User: The target is the mRNA interferase HigB from Halomonas ilicicola.

Target sequence: MRIIAIKNLRDFWNTHPDAKAPLEAWVEEARHATWKDAHDIKAKYRNASPVGNKRVVFNIKGNDYRLIVAIAYRFGAVYIKFIGTHKEYDKVDAATVEME

Starting antibody Fv, with heavy (HC) and light (LC) chains each numbered sequentially: VH: EVQLVESGGGLVQPGGSLRLSCAASGFTISEYYMHWVRQAPGKGLEWVAYIHLYLETISYADSVKGRFTISADTSKNTAYLQMNSLRAEDTAVYYCARKLGRSPYGAGMGYWGQGTLVTVSS VL: DIQMTQSPSSLSASVGDRVTITCRASQSIDNQLAWYQQKPGKAPKLLIYSASSLQSGVPSRFSGSRSGTDFTLTISSLQPEDFATYYCQQSFGNRYTFGQGTKVEIK

Here is the predicted structure of the unmutated complex.
């Protein structure tokens, strides 16, 4: 998958150093993946939560962080929509949150 | 076969500038963390900087921040260290190193060049 | 920056001895620690990554372990080729640091 707005992950781990390695692991997996639907994602990320508007919520470093992406499966693209602590995630609507 | 070859070391006066090169072969430089690590004569290892072109991230040690610039050129598969405002304490062997793999959990530097000597002396 | 306090700074040992070198991090670094061996006039060689994972081609007498912020390199039976300087290195976050090194010398 082509990852759009990867800068947002880098900016986040610059201030959350314990998130760096887990987010880089996600980036490495996603950039080499060819996800066709949510089933392909859940084969690797069993705790990933598909939500409305072709979005998926990932758990990063166990329960510490949440990553929300929008996926254009047809175009093989993944858009970073949110990265934050679970506390910050509880304050957003996963289906509609925007970043950048 | 992964190979790293440093060049551009030499004798320079305090306040001078020097550019080091790290020519890489056997891998695509944009896929990995590339590091500079230095060692003053008779001293321990000191991390200097890293770059990752795909992740668009650069970092410097405080001792060199504002004076040194790390860069890389994918067309030449080469990393660079531009060293400005050089000081006597910058005298060291400078190693280029690559992270062991693309996995973030294998953060060790698995591949090293032979180093290039930089001497800053009046 | 994260301080890596490496101990001892030097040690003398005989062939066959069990050698233990420690590094303490000034904060949690998870398992983001590597161990290197360096011989005079040569580049460092990676021994251990991720605190306890043995690098390919490294003899099994080398092992790494972690307890909280304390990290240990162990050589179970010292060999003549193991007389060198050893460094730990943390890679947590954006700024890396080495320990000051441990020189292992023949007794």
């Amino acid at each position: 998958m082509r990852i759009i707005a990867i800068k947002n992950l880098r900016d986040f781990w610059n201030t959350h150093p314990d998130a760096k390695a887990p987010l880089e692991a996600w980036v490495e997996e996603a950039r080499h993946a060819t996800w066709k639907d949510a089933h392909d994602i859940k084969a690797k990320y069993r705790n990933a939560s598909p939500v409305g508007n072709k979005r998926v919520v990932f758990n990063i470093k166990g329960n510490d962080y949440r990553l929300i992406v929008a996926i254009a499966y047809r175009f093989g693209a993944v858009y970073i929509k949110f990265i934050g602590t679970h506390k910050e995630y509880d304050k957003v609507d996963a289906a509609t949150v925007e970043m950048e | 076969e992964v190979q790293l070859v440093e060049s551009g070391g030499g004798l320079v006066q305090p306040g001078g500038s020097l550019r080091l090169s790290c020519a890489a072969s056997g891998f695509t430089i944009s896929e990995y963390y590339m590091h500079w690590v230095r060692q003053a004569p008779g001293k321990g290892l000191e991390w200097v900087a890293y770059i990752h072109l795909y992740l668009e991230t650069i970092s410097y040690a405080d001792s060199v921040k504002g004076r040194f610039t790390i860069s890389a050129d994918t067309s030449k598969n080469t990393a660079y260290l531009q060293m400005n405002s050089l000081r006597a304490e910058d005298t060291a062997v400078y190693y280029c190193a690559r992270k062991l793999g693309r996995s973030p959990y294998g953060a060790g530097m698995g591949y090293w060049g032979q180093g290039t000597l930089v001497t800053v002396s009046s | 920056d994260i301080q890596m306090t490496q101990s001892p700074s030097s040690l003398s040992a005989s062939v066959g001895d069990r050698v233990t070198i420690t590094c303490r991090a000034s904060q949690s670094i998870d398992n983001q620690l590597a161990w290197y061996q360096q011989k005079p006039g040569k580049a460092p060689k990676l021994l251990i990554y991720s605190a306890s994972s043995l690098q390919s081609g490294v003899p099994s007498r080398f092992s790494g372990s972690r307890s909280g912020t304390d990290f240990t390199l162990t050589i179970s039976s010292l060999q003549p080729e193991d007389f060198a300087t050893y460094y730990c290195q943390q890679s947590f976050g954006n700024r890396y640091t080495f320990g000051q090194g441990t020189k292992v010398e023949i007794k």

All structures and outcomes here come from computational prediction, not measurement.

What does LC D30P + LC F92V do?

Model: Predicted affinity falls sharply. LC D30 forms a salt bridge with target K61, and LC F92 rests against target P17 and D18. Proline removes the charge and valine the ring, but the mutant cannot be placed reliably on the target, so its contacts are unknown. We keep the starting design.

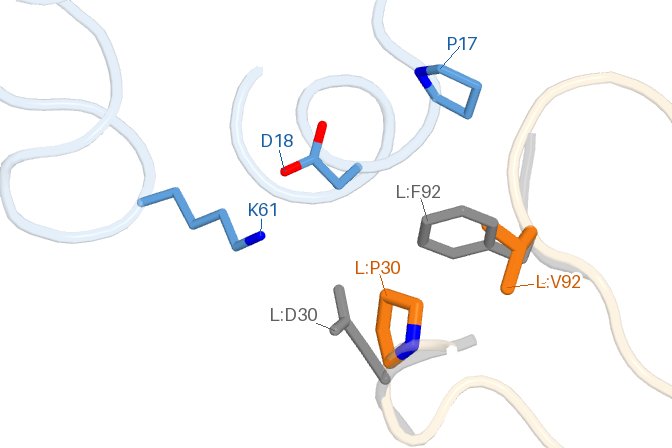
LC D30P + LC F92V near target P17, D18 and K61, with old side chains gray, new ones orange and target residues blue. In every panel, a dashed line is a polar contact in that particular model; a bond that most other predictions lack is treated as absent in the text.

User: What about HC T57A + LC Q32F?

Model: This is a better predicted binder and becomes the best design so far. In CDR-H2, alanine still packs against target R10. In CDR-L1, phenylalanine settles against target A21, which glutamine only grazes. LC N94 gains packing on target N14 but loses its hydrogen bond to K20, and LC D30 loses its salt bridge. The added nonpolar contact may outweigh those losses, though neither mutation is isolated.

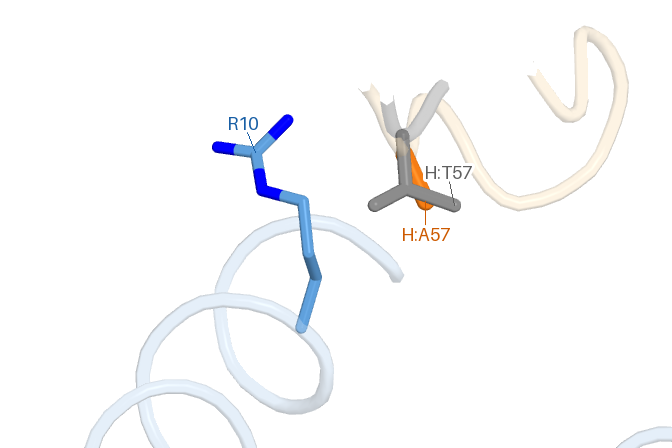
HC T57A beside target R10.

User: And LC F92I on that background?

Model: The modelled interaction gets weaker, so LC F92 stays. Isoleucine keeps the contact with target P17 but loses D18. A flat ring probably covers this patch better than a shorter, branched side chain.

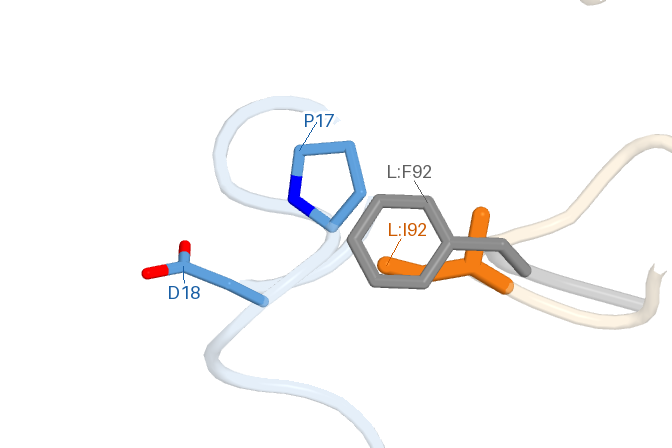
LC F92I beside target P17 and D18.

User: How does LC D30E fare?

Model: Predicted affinity rises, and the mutation is carried forward. By now the aspartate has no stable target contact, whereas glutamate restores the salt bridge to target K61. The charge is unchanged, so the extra methylene likely supplies the necessary reach.

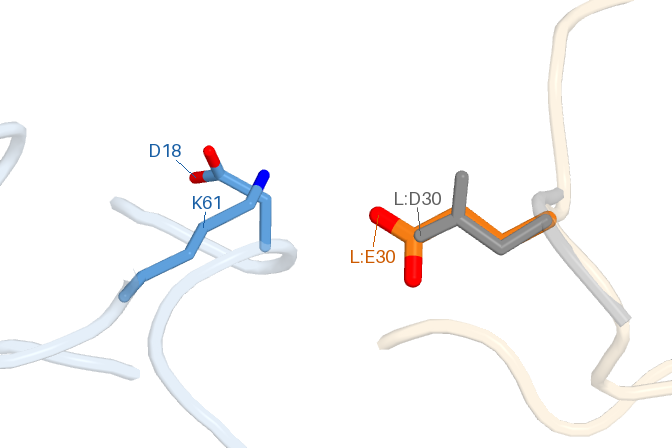
LC D30E with target D18 and K61.

User: What happens with HC S103N + HC G106L?

Model: The design is far superior by the score, and both mutations are kept. Neither CDR-H3 position holds a steady contact with the target, before or after. Elsewhere, HC R102 no longer sits close to the like-charged target R31. A change in loop shape might ease that repulsion, but direct contacts do not explain so large a gain.

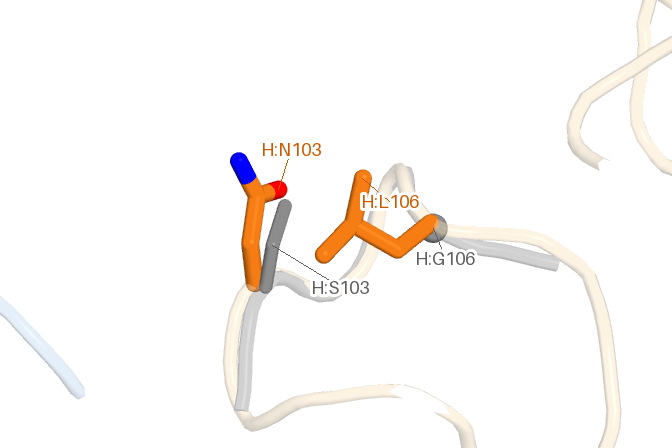
HC S103N + HC G106L, with no target residue near enough to be drawn.

User: What about HC Y54W + HC Y105L?

Model: It is a much poorer predicted binder than the best design so far, and is dropped. Tryptophan retains the packing on target I6 and R31 and adds V27, while leucine only brushes target A21, where HC Y105 packs.

Meanwhile, HC L55 loses its packing on target W13 and E24, HC A57 leaves target R10, and LC E30 nears the like-charged target D18. New hydrogen bonds from HC L55 to target R10 and LC N94 to target K20 apparently do not compensate. The bulkier ring may displace its CDR-H2 neighbours, though either mutation could be responsible.

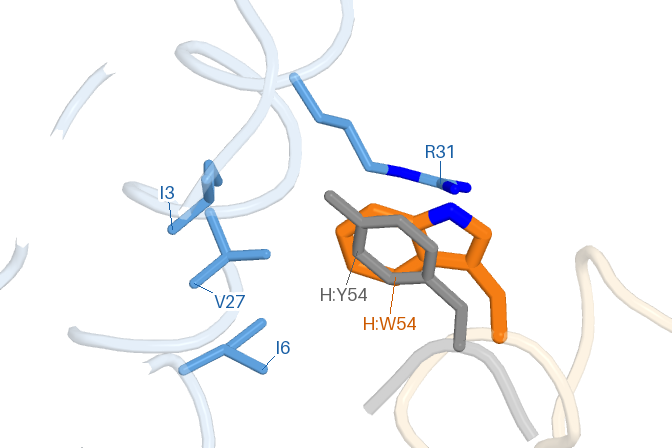
HC Y54W among target I3, I6, V27 and R31.

User: And HC Y33G + HC P104Q?

Model: The modelled interaction gets far weaker, so neither is kept. HC Y33 hydrogen-bonds to and packs against target E24, while HC P104 lies against target A21, E24 and A25. The mutant has no trustworthy docked arrangement, but removing the tyrosine side chain and loosening the loop could both undermine the hold on this helix.

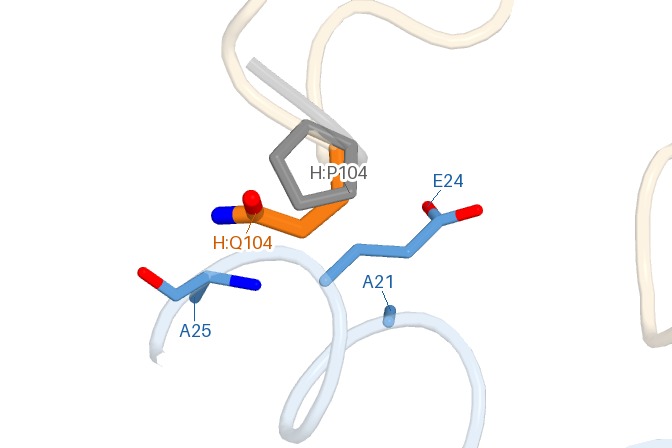
HC P104Q beside target A21, E24 and A25.

User: What does HC E56W + HC R102H give?

Model: Predicted affinity falls, and the pair is set aside. The hydrogen bond from HC position 56 to target R10 involves backbone and survives, but tryptophan adds no contact. Histidine still packs on target E28 but lacks arginine's salt bridge. That loss is a plausible cause, since histidine is shorter and mostly uncharged.

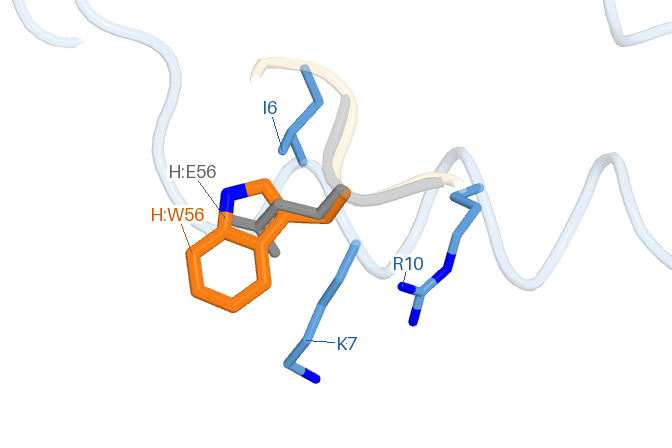
HC E56W near target I6, K7 and R10.

User: How about HC P104A + LC N94T?

Model: Predicted affinity is essentially unchanged, so the best design so far stands. Alanine keeps proline's contacts with target A21 and E24 but loses A25. Threonine packs on target N14, which asparagine by now only skims, and HC Y50 loses its hydrogen bond to target K20. Gains and losses may cancel.

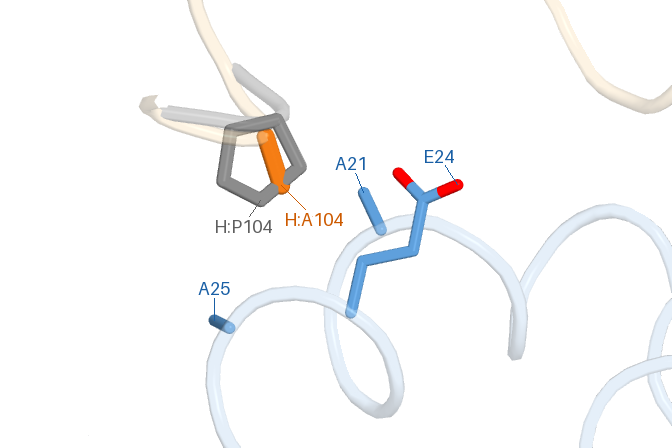
HC P104A beside target A21, E24 and A25.

User: And HC Y105T alone?

Model: It is far inferior by the score, so tyrosine stays. Its ring packs against target A21, whereas threonine makes no lasting contact. A large side chain seems necessary to reach that small residue, which also fits the earlier result with leucine.

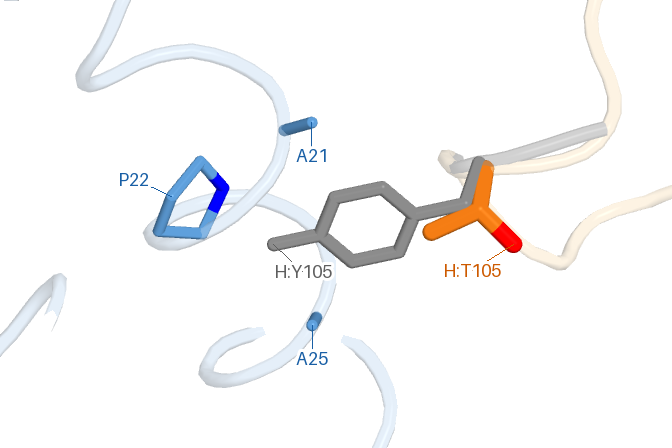
HC Y105T near target A21, P22 and A25.

User: What comes of HC Y50I + LC G93D?

Model: This is a poorer predicted binder and is not kept. Isoleucine has no hydroxyl and loses the hydrogen bond to target K20. Aspartate preserves glycine's backbone hydrogen bond to K20 and adds packing on target P17. LC Y96 also bonds to K20, and HC E56 touches target I6. Given these gains, the contacts do not clearly explain the decline.

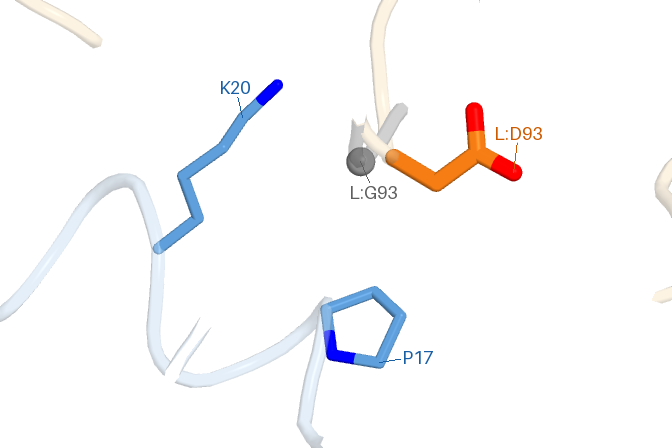
LC G93D beside target P17 and K20.

User: What about HC P104A + LC E30S?

Model: The modelled interaction gets weaker, and both are discarded. Here alanine retains proline's contacts with target A21, E24 and A25, but the short, neutral serine loses the salt bridge to target K61. Since HC P104A appears tolerated alongside LC N94T, the missing bridge is the likelier cause.

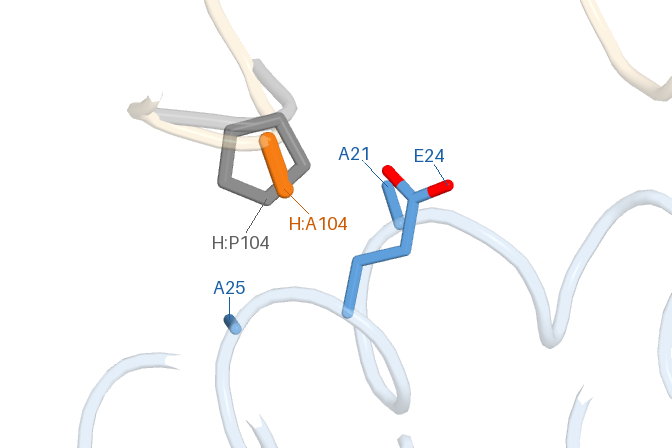
HC P104A with target A21, E24 and A25.

User: And HC P104A + LC F32Q?

Model: The design is inferior by the score, so neither is adopted. Alanine again preserves proline's contacts, and HC Y105 gains target A25, but going back to glutamine leaves only a glancing contact with target A21. This suggests that LC F32 contributed to the earlier improvement.

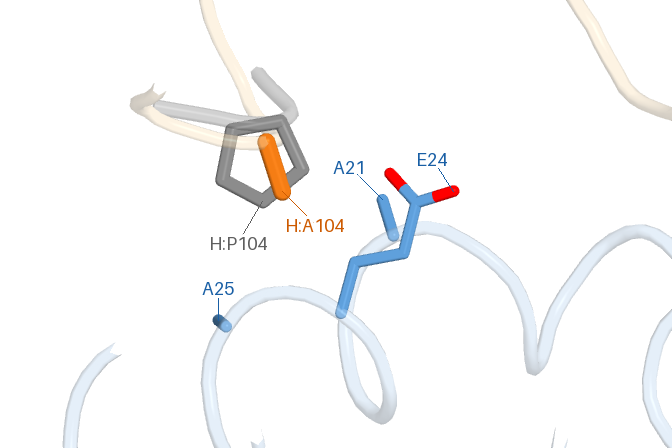
HC P104A next to target A21, E24 and A25.

User: What does LC G93R do?

Model: Predicted affinity falls, so glycine remains. Arginine packs on target P17 but loses the backbone hydrogen bond to target K20, although LC N94 forms a bond to that lysine. Both this and the aspartate design do worse, so CDR-L3 may prefer glycine's small size or flexibility here.

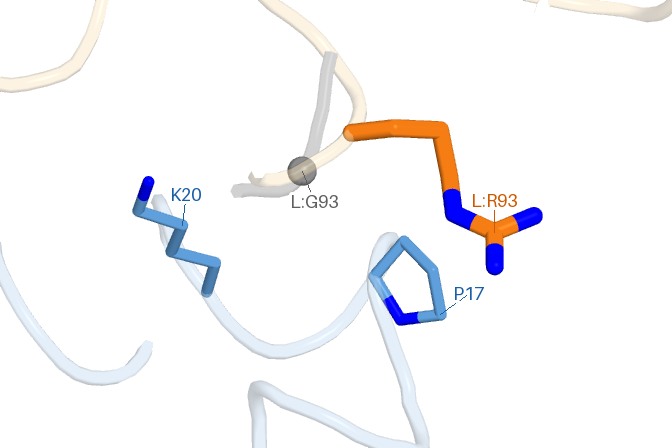
LC G93R beside target P17 and K20.

User: How does HC Y33K + LC E30D fare?

Model: It is a far poorer predicted binder and is not carried forward. Lysine replaces tyrosine's packing and hydrogen bond on target E24 with a salt bridge, but sits near the positive target K20. Aspartate loses the bridge to target K61.

HC E31 also approaches the like-charged target E28, and HC A57 leaves target R10, while HC Y54 gains target V27 and HC L55 a backbone hydrogen bond to target R10. LC E30D undoes an earlier gain, and repulsion probably adds to the cost.

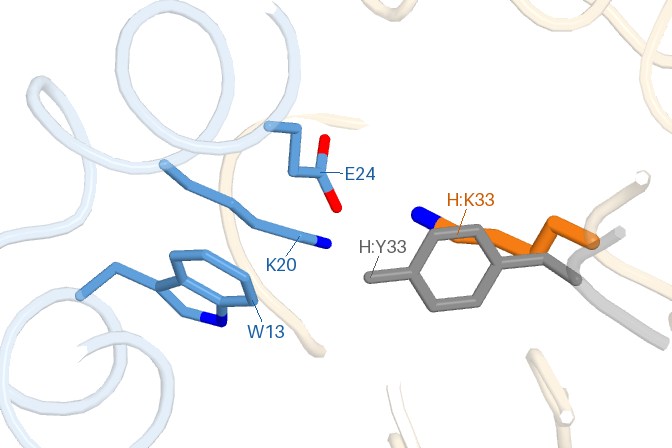
HC Y33K among target W13, K20 and E24.

User: Which design is best overall, and what does this target want?

Model: The best carries HC T57A + HC S103N + HC G106L + LC D30E + LC Q32F. It is a far better predicted binder than the start, with a confidently modelled interface.

Its sequence: VH: EVQLVESGGGLVQPGGSLRLSCAASGFTISEYYMHWVRQAPGKGLEWVAYIHLYLEAISYADSVKGRFTISADTSKNTAYLQMNSLRAEDTAVYYCARKLGRNPYLAGMGYWGQGTLVTVSS VL: DIQMTQSPSSLSASVGDRVTITCRASQSIENFLAWYQQKPGKAPKLLIYSASSLQSGVPSRFSGSRSGTDFTLTISSLQPEDFATYYCQQSFGNRYTFGQGTKVEIK

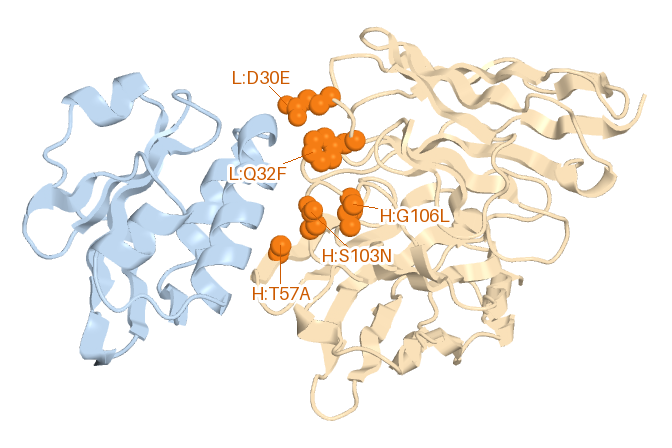
The whole final complex, with the target pale blue, the binder pale orange and side chains that differ from the start as orange spheres.

The predictions favor aromatic rings against the target's helical face: HC Y105 and LC F32 on A21, LC F92 on P17 and D18, HC Y33 on E24, and HC Y54 on I6 and R31. HC L55 adds nonpolar packing on target W13, and small side chains suit HC 57 and HC 104.

They also favor long, complementary charges, with LC E30 reaching target K61, HC R102 target E28, and HC E31 target R31. HC Y50 and the backbone of LC G93 hydrogen-bond to target K20. The HC N103 and L106 pair is favored too, despite making no steady target contact.

By these predictions, avoid replacing the rings with smaller side chains, shortening or neutralizing the salt-bridge partners, adding a side chain at LC 93, or placing positive charge beside target K20.